A minibinder against a nuclear transport factor 2 family protein from Rhodococcus

Target, a nuclear transport factor 2 family protein from unclassified Rhodococcus (possibly one domain of it): MNNPRAHAASRATARETVERYYELIDNGEVEAIDTFVVEHFSADSFVHRPESLRGGGRLDGLERVRRFSTSAAKHSGGPGAMRIGTVLVDPCADGWNILVELHFRIGDNWSRAMEWWTFHDGKATGIQAFYWDTAAMLAPASANVETV

Starting binder, a 92-residue minibinder: MSSSHFEIPKDSKDGEVARDSKGNKEASLYKDGRVKVSVILPDSNGNLVETEFEGYNPREAVSRIKNEKVREEVLKAAEEMMKHIREELRKR

The predicted pose of the binder on its target:
Amino acid sequence: MNNPRAHAASRATARETVERYYELIDNGEVEAIDTFVVEHFSADSFVHRPESLRGGGRLDGLERVRRFSTSAAKHSGGPGAMRIGTVLVDPCADGWNILVELHFRIGDNWSRAMEWWTFHDGKATGIQAFYWDTAAMLAPASANVETV
Amino acid sequence: MSSSHFEIPKDSKDGEVARDSKGNKEASLYKDGRVKVSVILPDSNGNLVETEFEGYNPREAVSRIKNEKVREEVLKAAEEMMKHIREELRKR
């Protein structure tokens, strides 16, 4: 038997988690985003970006999601550099799918993505990113990530 | 303010004994004495990239980082995390 009130509250909570995640990154809240991820993401959660990107592929596990999210907040372009647009919330077995229209600025250029969130048992289990123009994000090695 | 997170991995596939993380950085200690330091940083296009460095101590591991400011920041964090790892292991 479905419980409509609990189901609606669960939906609202999942949506709020997604919105807050991006807000914390946009505001550069490095300590808050780390605590937030520990609280709201599952232990086996992941972030998945296109394999063609440098650093792309799948980052598995809460600890890697923590470090990814912390780095995103630490290197934020400042308030307003990451904005969400359309948010679509759809049920799936035992949870939610949330598709987020994301706009973010790198230098003077704006990029667009769709990010697909999954929720299970009240926790975010994954984020999968789809970039409008992945080719524009391909780059030669950067001095910031250079080892030798 | 960011708190560290000490962990003894459940599945020690490569001989990893313990790890600690703080912020965007992680350090791991291995049975054979290796130290691994991992950091996630943006490239020039804003891609967040995980890079790993290995050595027999934090300074050797991070010596491959060319940018001096970045190297010093990572080294300081790695030394703190390795100190924490050794303290936690001594308790056990």

R67 is the residue to notice first. It sits on a helix of the target, and its positive charge faces the binder beside the aromatic ring of F68 and the small S71. Other basic residues lie nearby, R64, R66 and K74, but so do the acidic D34 and E63, so the charge of the site changes over a short distance. Around this helix are H75, the loop residues R49, R54 and A139 to S142, and the chain end at T147 and V148. The starting binder meets the site mainly with its strands: E26 and E50 form salt bridges with R67, L48 packs against F68, S71 and A72, and N45 and N47 reach the backbone of M137. Every structure and every binding outcome described here is computed, not measured.

The first variant carries P42S. In the template, P42 lies on strand 4 and packs against the target's H75. Predicted binding to the target after P42S is reduced, tentatively, and P42 stays. S42 still touches H75, and S44 gains a hydrogen bond to the backbone of S142, but N45 loses A139 and L48 loses S71. Serine's smaller, more polar side chain probably offers H75 less surface.

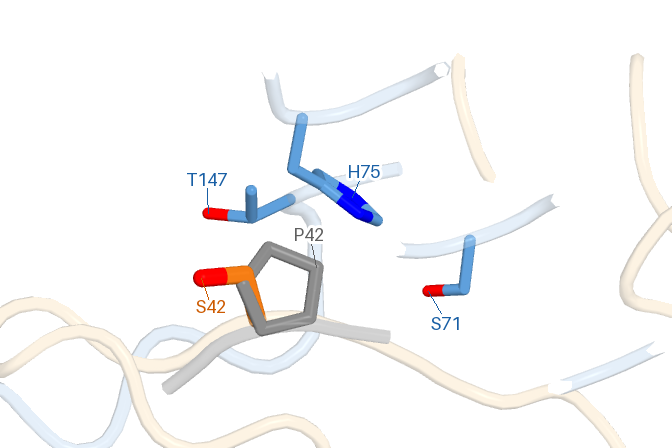
P42S on the binder, with the old side chain gray, the new one orange and the target's S71, H75 and T147 blue. Dashes in these pictures mark polar contacts in a single prediction; a bond that most other predictions lack is treated as absent in the text.

The next variant combines E26K, E50Q and R64Q. E26 forms a salt bridge with R67, E50 bridges R64 and R67, and the binder's own R64, in a loop, packs on T147 and pairs with V148 through the backbone. According to the prediction, this variant binds the target far worse than the template, which is kept. Its modelled placement is too uncertain for new contacts to be read. Removing two negative charges that face arginines is a likely cost, though the three mutations cannot be separated.

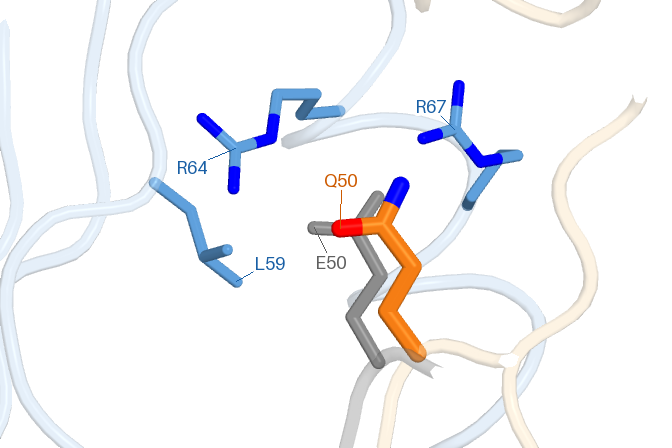
E50Q, laid onto the earlier design's pose, near the target's L59, R64 and R67.

Let's talk about F53I. F53, on strand 5, packs against T147 near the end of the target chain. The mutation is predicted to hurt binding, and F53 is retained. I53 makes no lasting contact with the target; H5 also loses E63, N45 loses A139, and E73 loses its salt bridge with K74. Isoleucine lacks the broad aromatic ring, which may be why T147 is no longer covered.

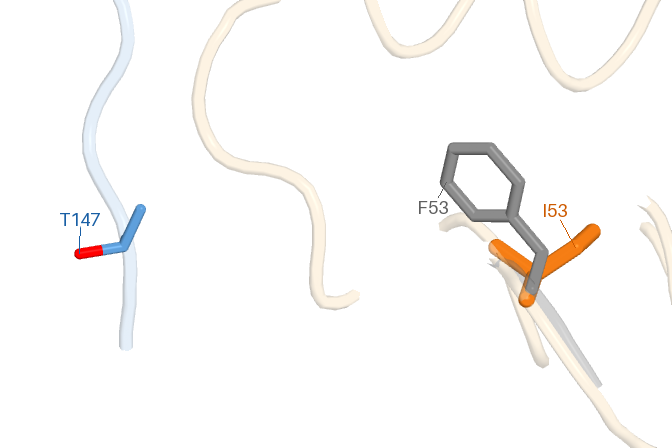
F53I, with the target's T147.

The following variant joins E7Q, N45D and L48W. E7 sits near the like-charged E63. N45 packs on M137 and A139, and its side chain hydrogen-bonds to the backbone of M137 and L138. L48 packs on F68, S71 and A72. Predicted binding after the three mutations is greatly reduced, and none is carried forward. No dependable arrangement emerges from the model, so contacts cannot explain the loss. Tryptophan may be too bulky beside S71 and A72, but nothing here isolates it.

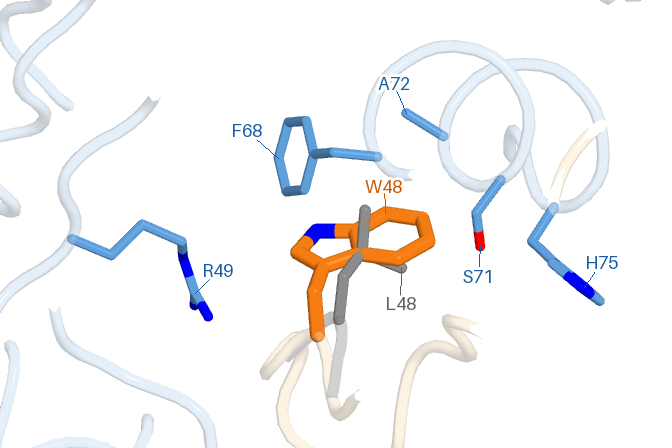
L48W, with the target's R49, F68, S71, A72 and H75.

At position 26, on strand 3, the next variant makes the conservative mutation E26D. E26 packs on R67 and forms a salt bridge with it. According to the prediction, the E26D variant binds the target worse than the template, so glutamate remains. D26 keeps both the packing and the salt bridge, but its negative charge now lies close to E63. Repulsion between the two acids is a plausible reason.

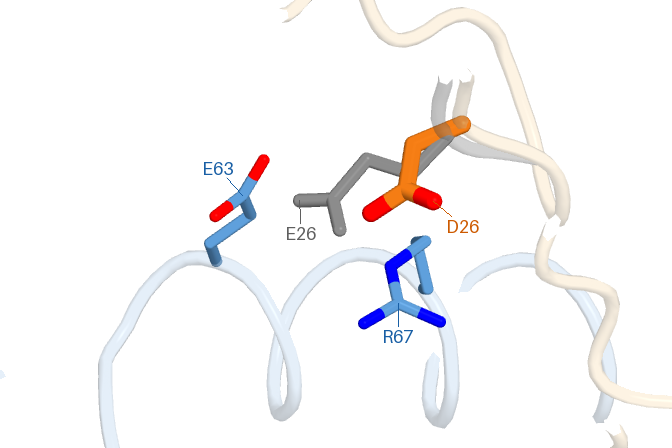
E26D, between the target's E63 and R67.

Let's talk about L48F with T51L, both on strand 5. L48 packs on F68, S71 and A72, while its backbone hydrogen-bonds to R49; T51 makes only marginal contact with V145. Together the mutations are predicted to help binding, and both enter the template. F48 keeps all of L48's contacts, and L51 now packs on V145. D43 also reaches A141, and N47 reaches R54. Added nonpolar surface probably contributes, but the share of each mutation is unknown.

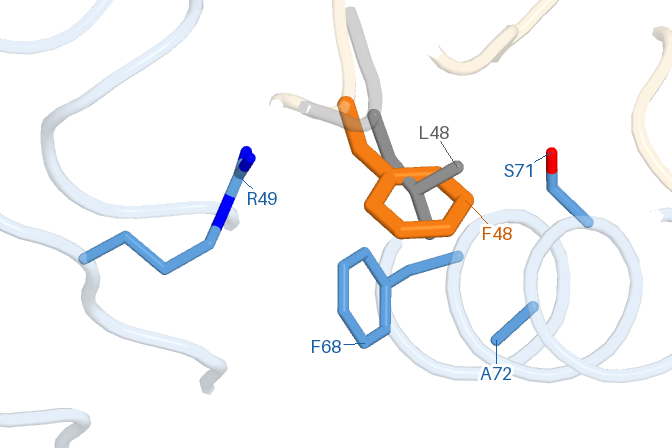
L48F, with the target's R49, F68, S71 and A72.

The next variant makes S2P and E73L on this new template. S2 has no lasting contact with the target, whereas E73, on helix 2, forms a salt bridge with K74. Predicted binding after the pair is greatly reduced, and the template stands. Neither P2 nor L73 holds a steady contact, the binder shifts on the target, and L51 loses V145. Leucine cannot replace the charge that met K74, a likely part of the loss, although S2P is not tested alone.

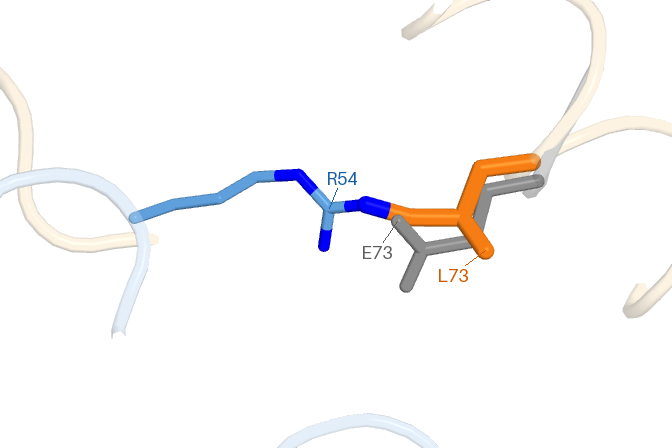
E73L, with the old binder laid onto the new pose and the target's R54 drawn.

S3T, L41K and P42Y come together in the variant that follows. S3 only brushes D34 and R66; L41 packs on V145 and P42 on H75, both from strand 4. According to the prediction, this variant binds the target far worse than the template, and all three mutations are dropped. The modelled pose is too unsure to show what replaces the old contacts. Placing a charged lysine where leucine met V145 is a probable cost, but not a proven one.

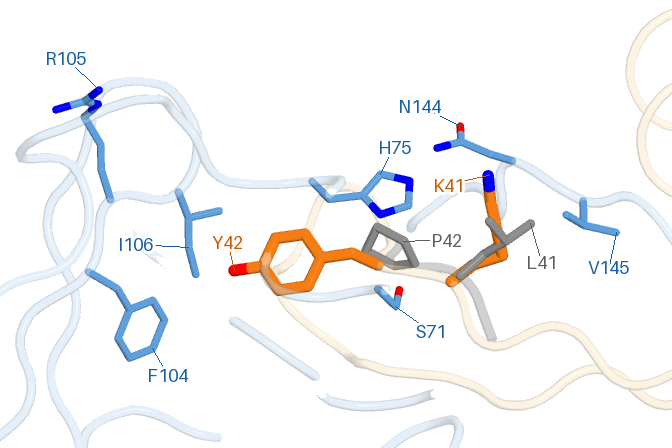
P42Y and L41K, with the target's S71, H75, F104, R105, I106, N144 and V145.

Let's talk about S3A. S3 lies in the loop near the start of the binder, just grazing D34 and R66. The mutation is predicted to leave binding about the same, so serine is kept. A3 grazes the same two residues. The hydroxyl probably adds little here.

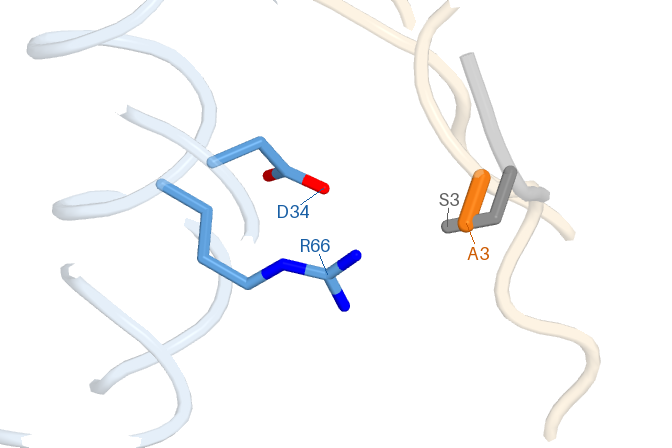
S3A, with the target's D34 and R66.

N24D follows, in the loop before strand 3. N24 packs on S71, close to the basic K74. Predicted binding after N24D is improved, tentatively, and D24 joins the template. It still packs on S71 and adds a salt bridge with K74, while S3 gains a hydrogen bond to R66. With only one mutation made, the new negative charge opposite lysine is the likely reason.

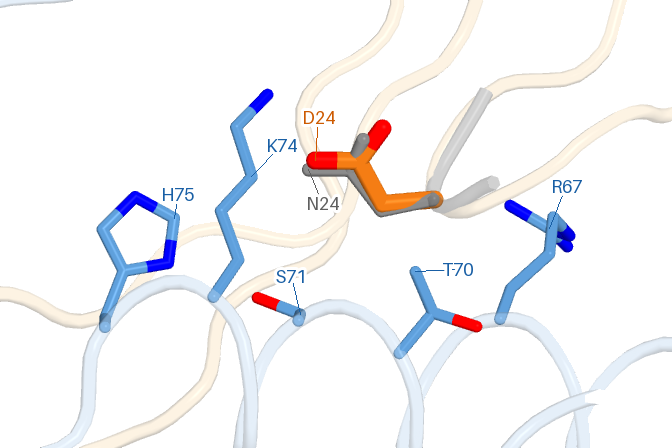
N24D, with the target's R67, T70, S71, K74 and H75.

The next variant pairs S3L with N47F. S3 now hydrogen-bonds to R66 through both backbone and side chain. N47, on strand 5, packs on R54 and M137, and its side chain hydrogen-bonds to the backbone of M137. According to the prediction, the variant binds the target far worse than the template, which is unchanged. L3 pairs with D34 and R66 through its backbone. F47 spreads over R49, L53, R54, Y131 and M137 but loses the hydrogen bond, and D43 loses its salt bridge with R54. The added packing apparently does not compensate, though the cause could lie with either mutation.

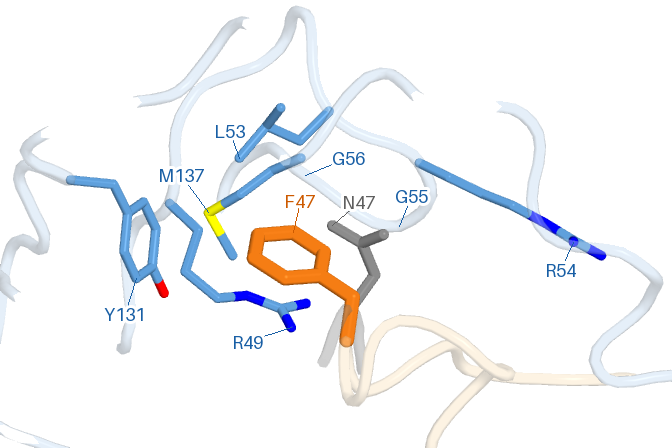
N47F, in the variant that also has S3L, with the target's R49, L53, R54, G55, G56, Y131 and M137.

Let's talk about H5Y with N47F. H5, on strand 1, packs on E63 and hydrogen-bonds to it; N47 has the contacts just described. The pair is predicted to hurt binding badly, and neither mutation is kept. Y5 packs on E63 without the hydrogen bond. F47 again covers more of the target, including G55 and G56, yet gives up its own polar link to M137. N45 gains one there, evidently not enough to offset the losses.

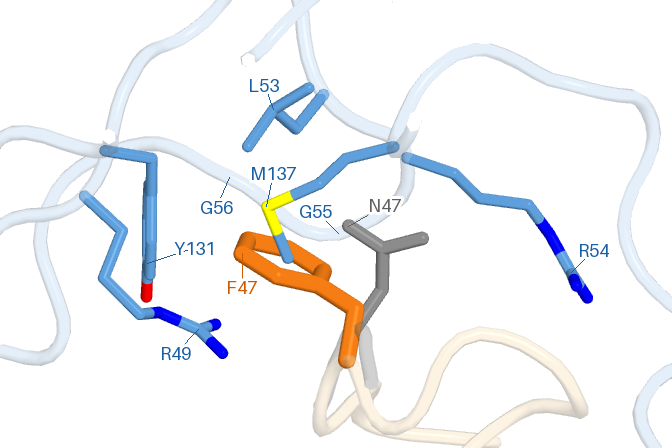
N47F, in the variant that also has H5Y, with the target's R49, L53, R54, G55, G56, Y131 and M137.

On strand 2, the next mutation is S21K. S21 hydrogen-bonds to E63. Predicted binding after S21K is reduced, tentatively, and serine stays. K21 packs on E63, but the hydrogen bond is gone, as are those from H5 to E63 and from S3 to R66. Opposite charge alone does not seem to repay these losses.

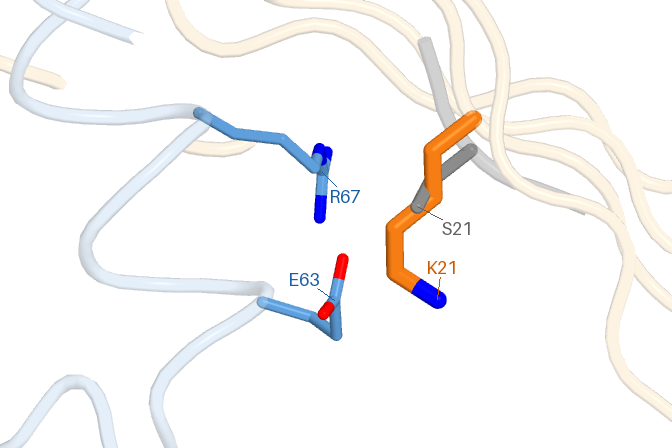
S21K, with the target's E63 and R67.

The variant after it carries E50N, on strand 5. E50 forms salt bridges with R64 and R67. According to the prediction, the E50N variant binds the target no differently from the template, and E50 remains. N50 keeps only a hydrogen bond to R67, and S21 loses its own to E63. A neutral polar group may therefore suffice at this position.

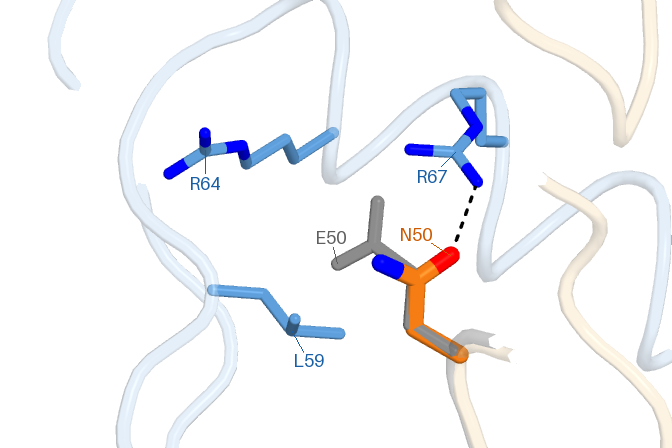
E50N, with the target's L59, R64 and R67.

Let's talk about N47F, now alone. As before, N47 packs on R54 and M137 and holds the backbone of M137 with its side chain. The mutation is predicted to hurt binding badly, and N47 is retained. F47 packs on R49, L53, R54, G55, Y131 and M137, while D43 loses its salt bridge with R54 and N45 its packing on M137. With no second mutation to share the blame, lost polar contacts probably outweigh the larger nonpolar surface.

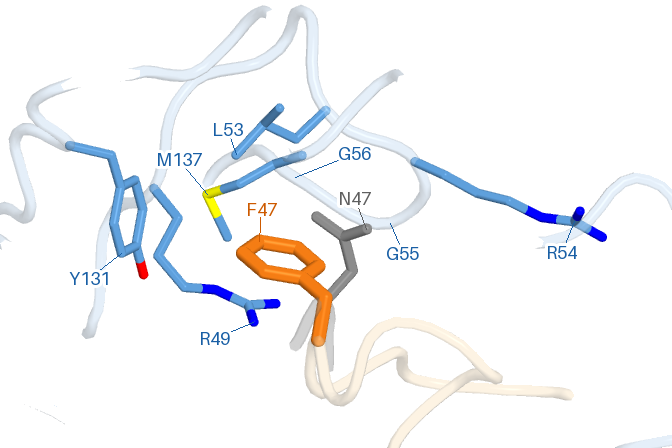
N47F as a single mutation, with the target's R49, L53, R54, G55, G56, Y131 and M137.

The next variant has H5Y, N47F and F48L. H5 hydrogen-bonds to E63, N47 to the backbone of M137, and F48 packs on F68, S71 and A72. Predicted binding after the three is greatly reduced, and the template holds. Y5 only packs on E63, F47 again lacks its hydrogen bond, and L48 repeats F48's contacts. The loss fits that of N47F alone; the other two mutations cannot be judged here.

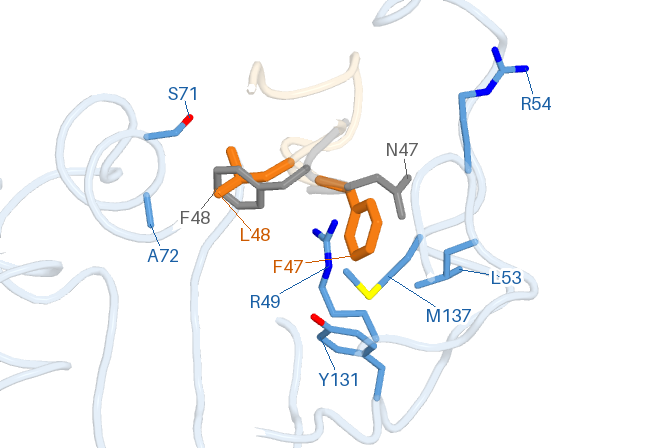
F48L and N47F, with the target's R49, L53, R54, S71, A72, Y131 and M137.

S3L returns, this time by itself. S3 hydrogen-bonds to R66 through backbone and side chain. According to the prediction, the S3L variant binds the target no differently from the template, and serine stays. L3 loses the side-chain bond, but its backbone pairs with both D34 and R66. That backbone pairing may be what balances the loss.

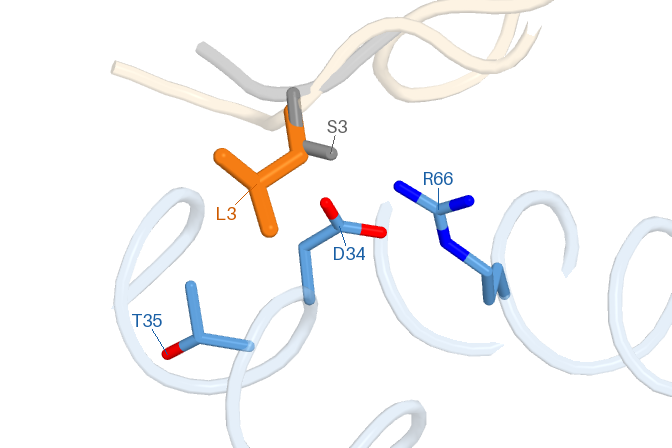
S3L, with the target's D34, T35 and R66.

Let's talk about H5Y, D20E and E26V. H5 packs on and hydrogen-bonds to E63, D20 has no steady contact, and E26 packs on R67 with a salt bridge. Together they are predicted to help binding, and all three enter the template. Y5 now hydrogen-bonds to D34 and packs on D34, V38 and R66. E20 remains without steady contact; V26 packs on R67 but loses the salt bridge. R19 gains one with E63, while S3 loses its bonds to R66. Tyrosine's larger aromatic side chain, with its hydroxyl, probably helps at D34 and V38, but the gain belongs to the set.

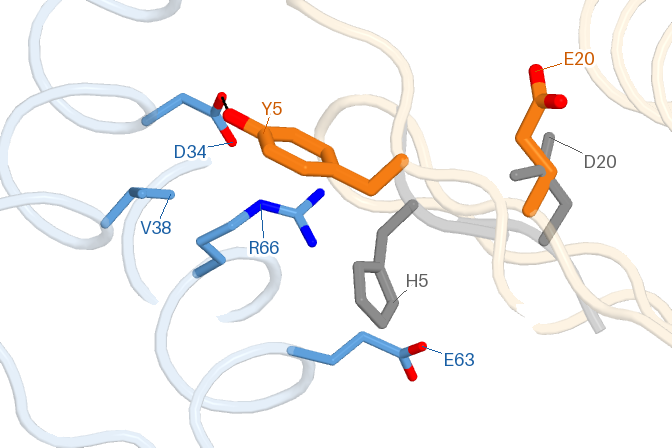
H5Y and D20E, with the target's D34, V38, E63 and R66.

That last variant is the best design overall. It carries H5Y, D20E, N24D, E26V, L48F and T51L, and is predicted to bind far better than the starting binder: MSSSYFEIPKDSKDGEVARESKGDKVASLYKDGRVKVSVILPDSNGNFVELEFEGYNPREAVSRIKNEKVREEVLKAAEEMMKHIREELRKR

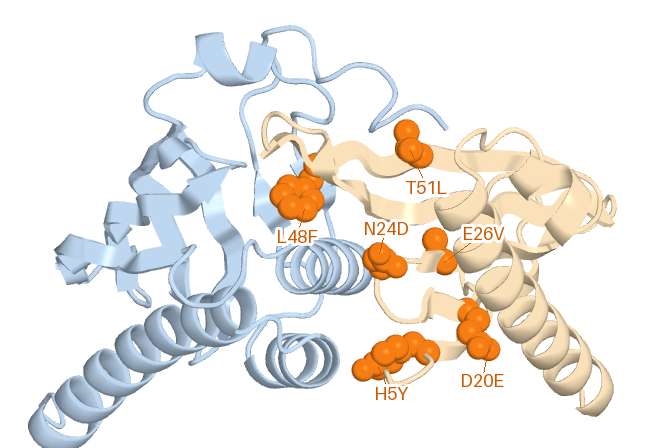
The whole final complex, with the target pale blue, the binder pale orange and the side chains that differ from the start shown as orange spheres.

What does this target want from a binder? The predictions favor a small polar side chain at position 47, where asparagine holds the backbone of M137; phenylalanine there is costly even alone. They favor an acid at 24, facing K74, and the full aromatic ring of phenylalanine at 53, near the chain end. Position 48 calls for a nonpolar side chain against F68, S71 and A72; phenylalanine serves well in the best design, while tryptophan appears only in a poor combination. Position 42 favors proline over serine against H75, and 21 favors serine over lysine beside E63.

Other positions leave more room or more doubt. Position 3 tolerates alanine or leucine, and 50 accepts asparagine in place of glutamate. At 26, valine belongs to a successful set, whereas aspartate, drawn close to E63, is unfavorable. Tyrosine at 5 does well in that same set, but poorly alongside N47F. An acid at 73 facing K74 looks worth keeping, though its loss is tested only together with S2P. Above all, avoid trading a well-placed polar contact for sheer nonpolar bulk, and avoid setting an acid close to E63.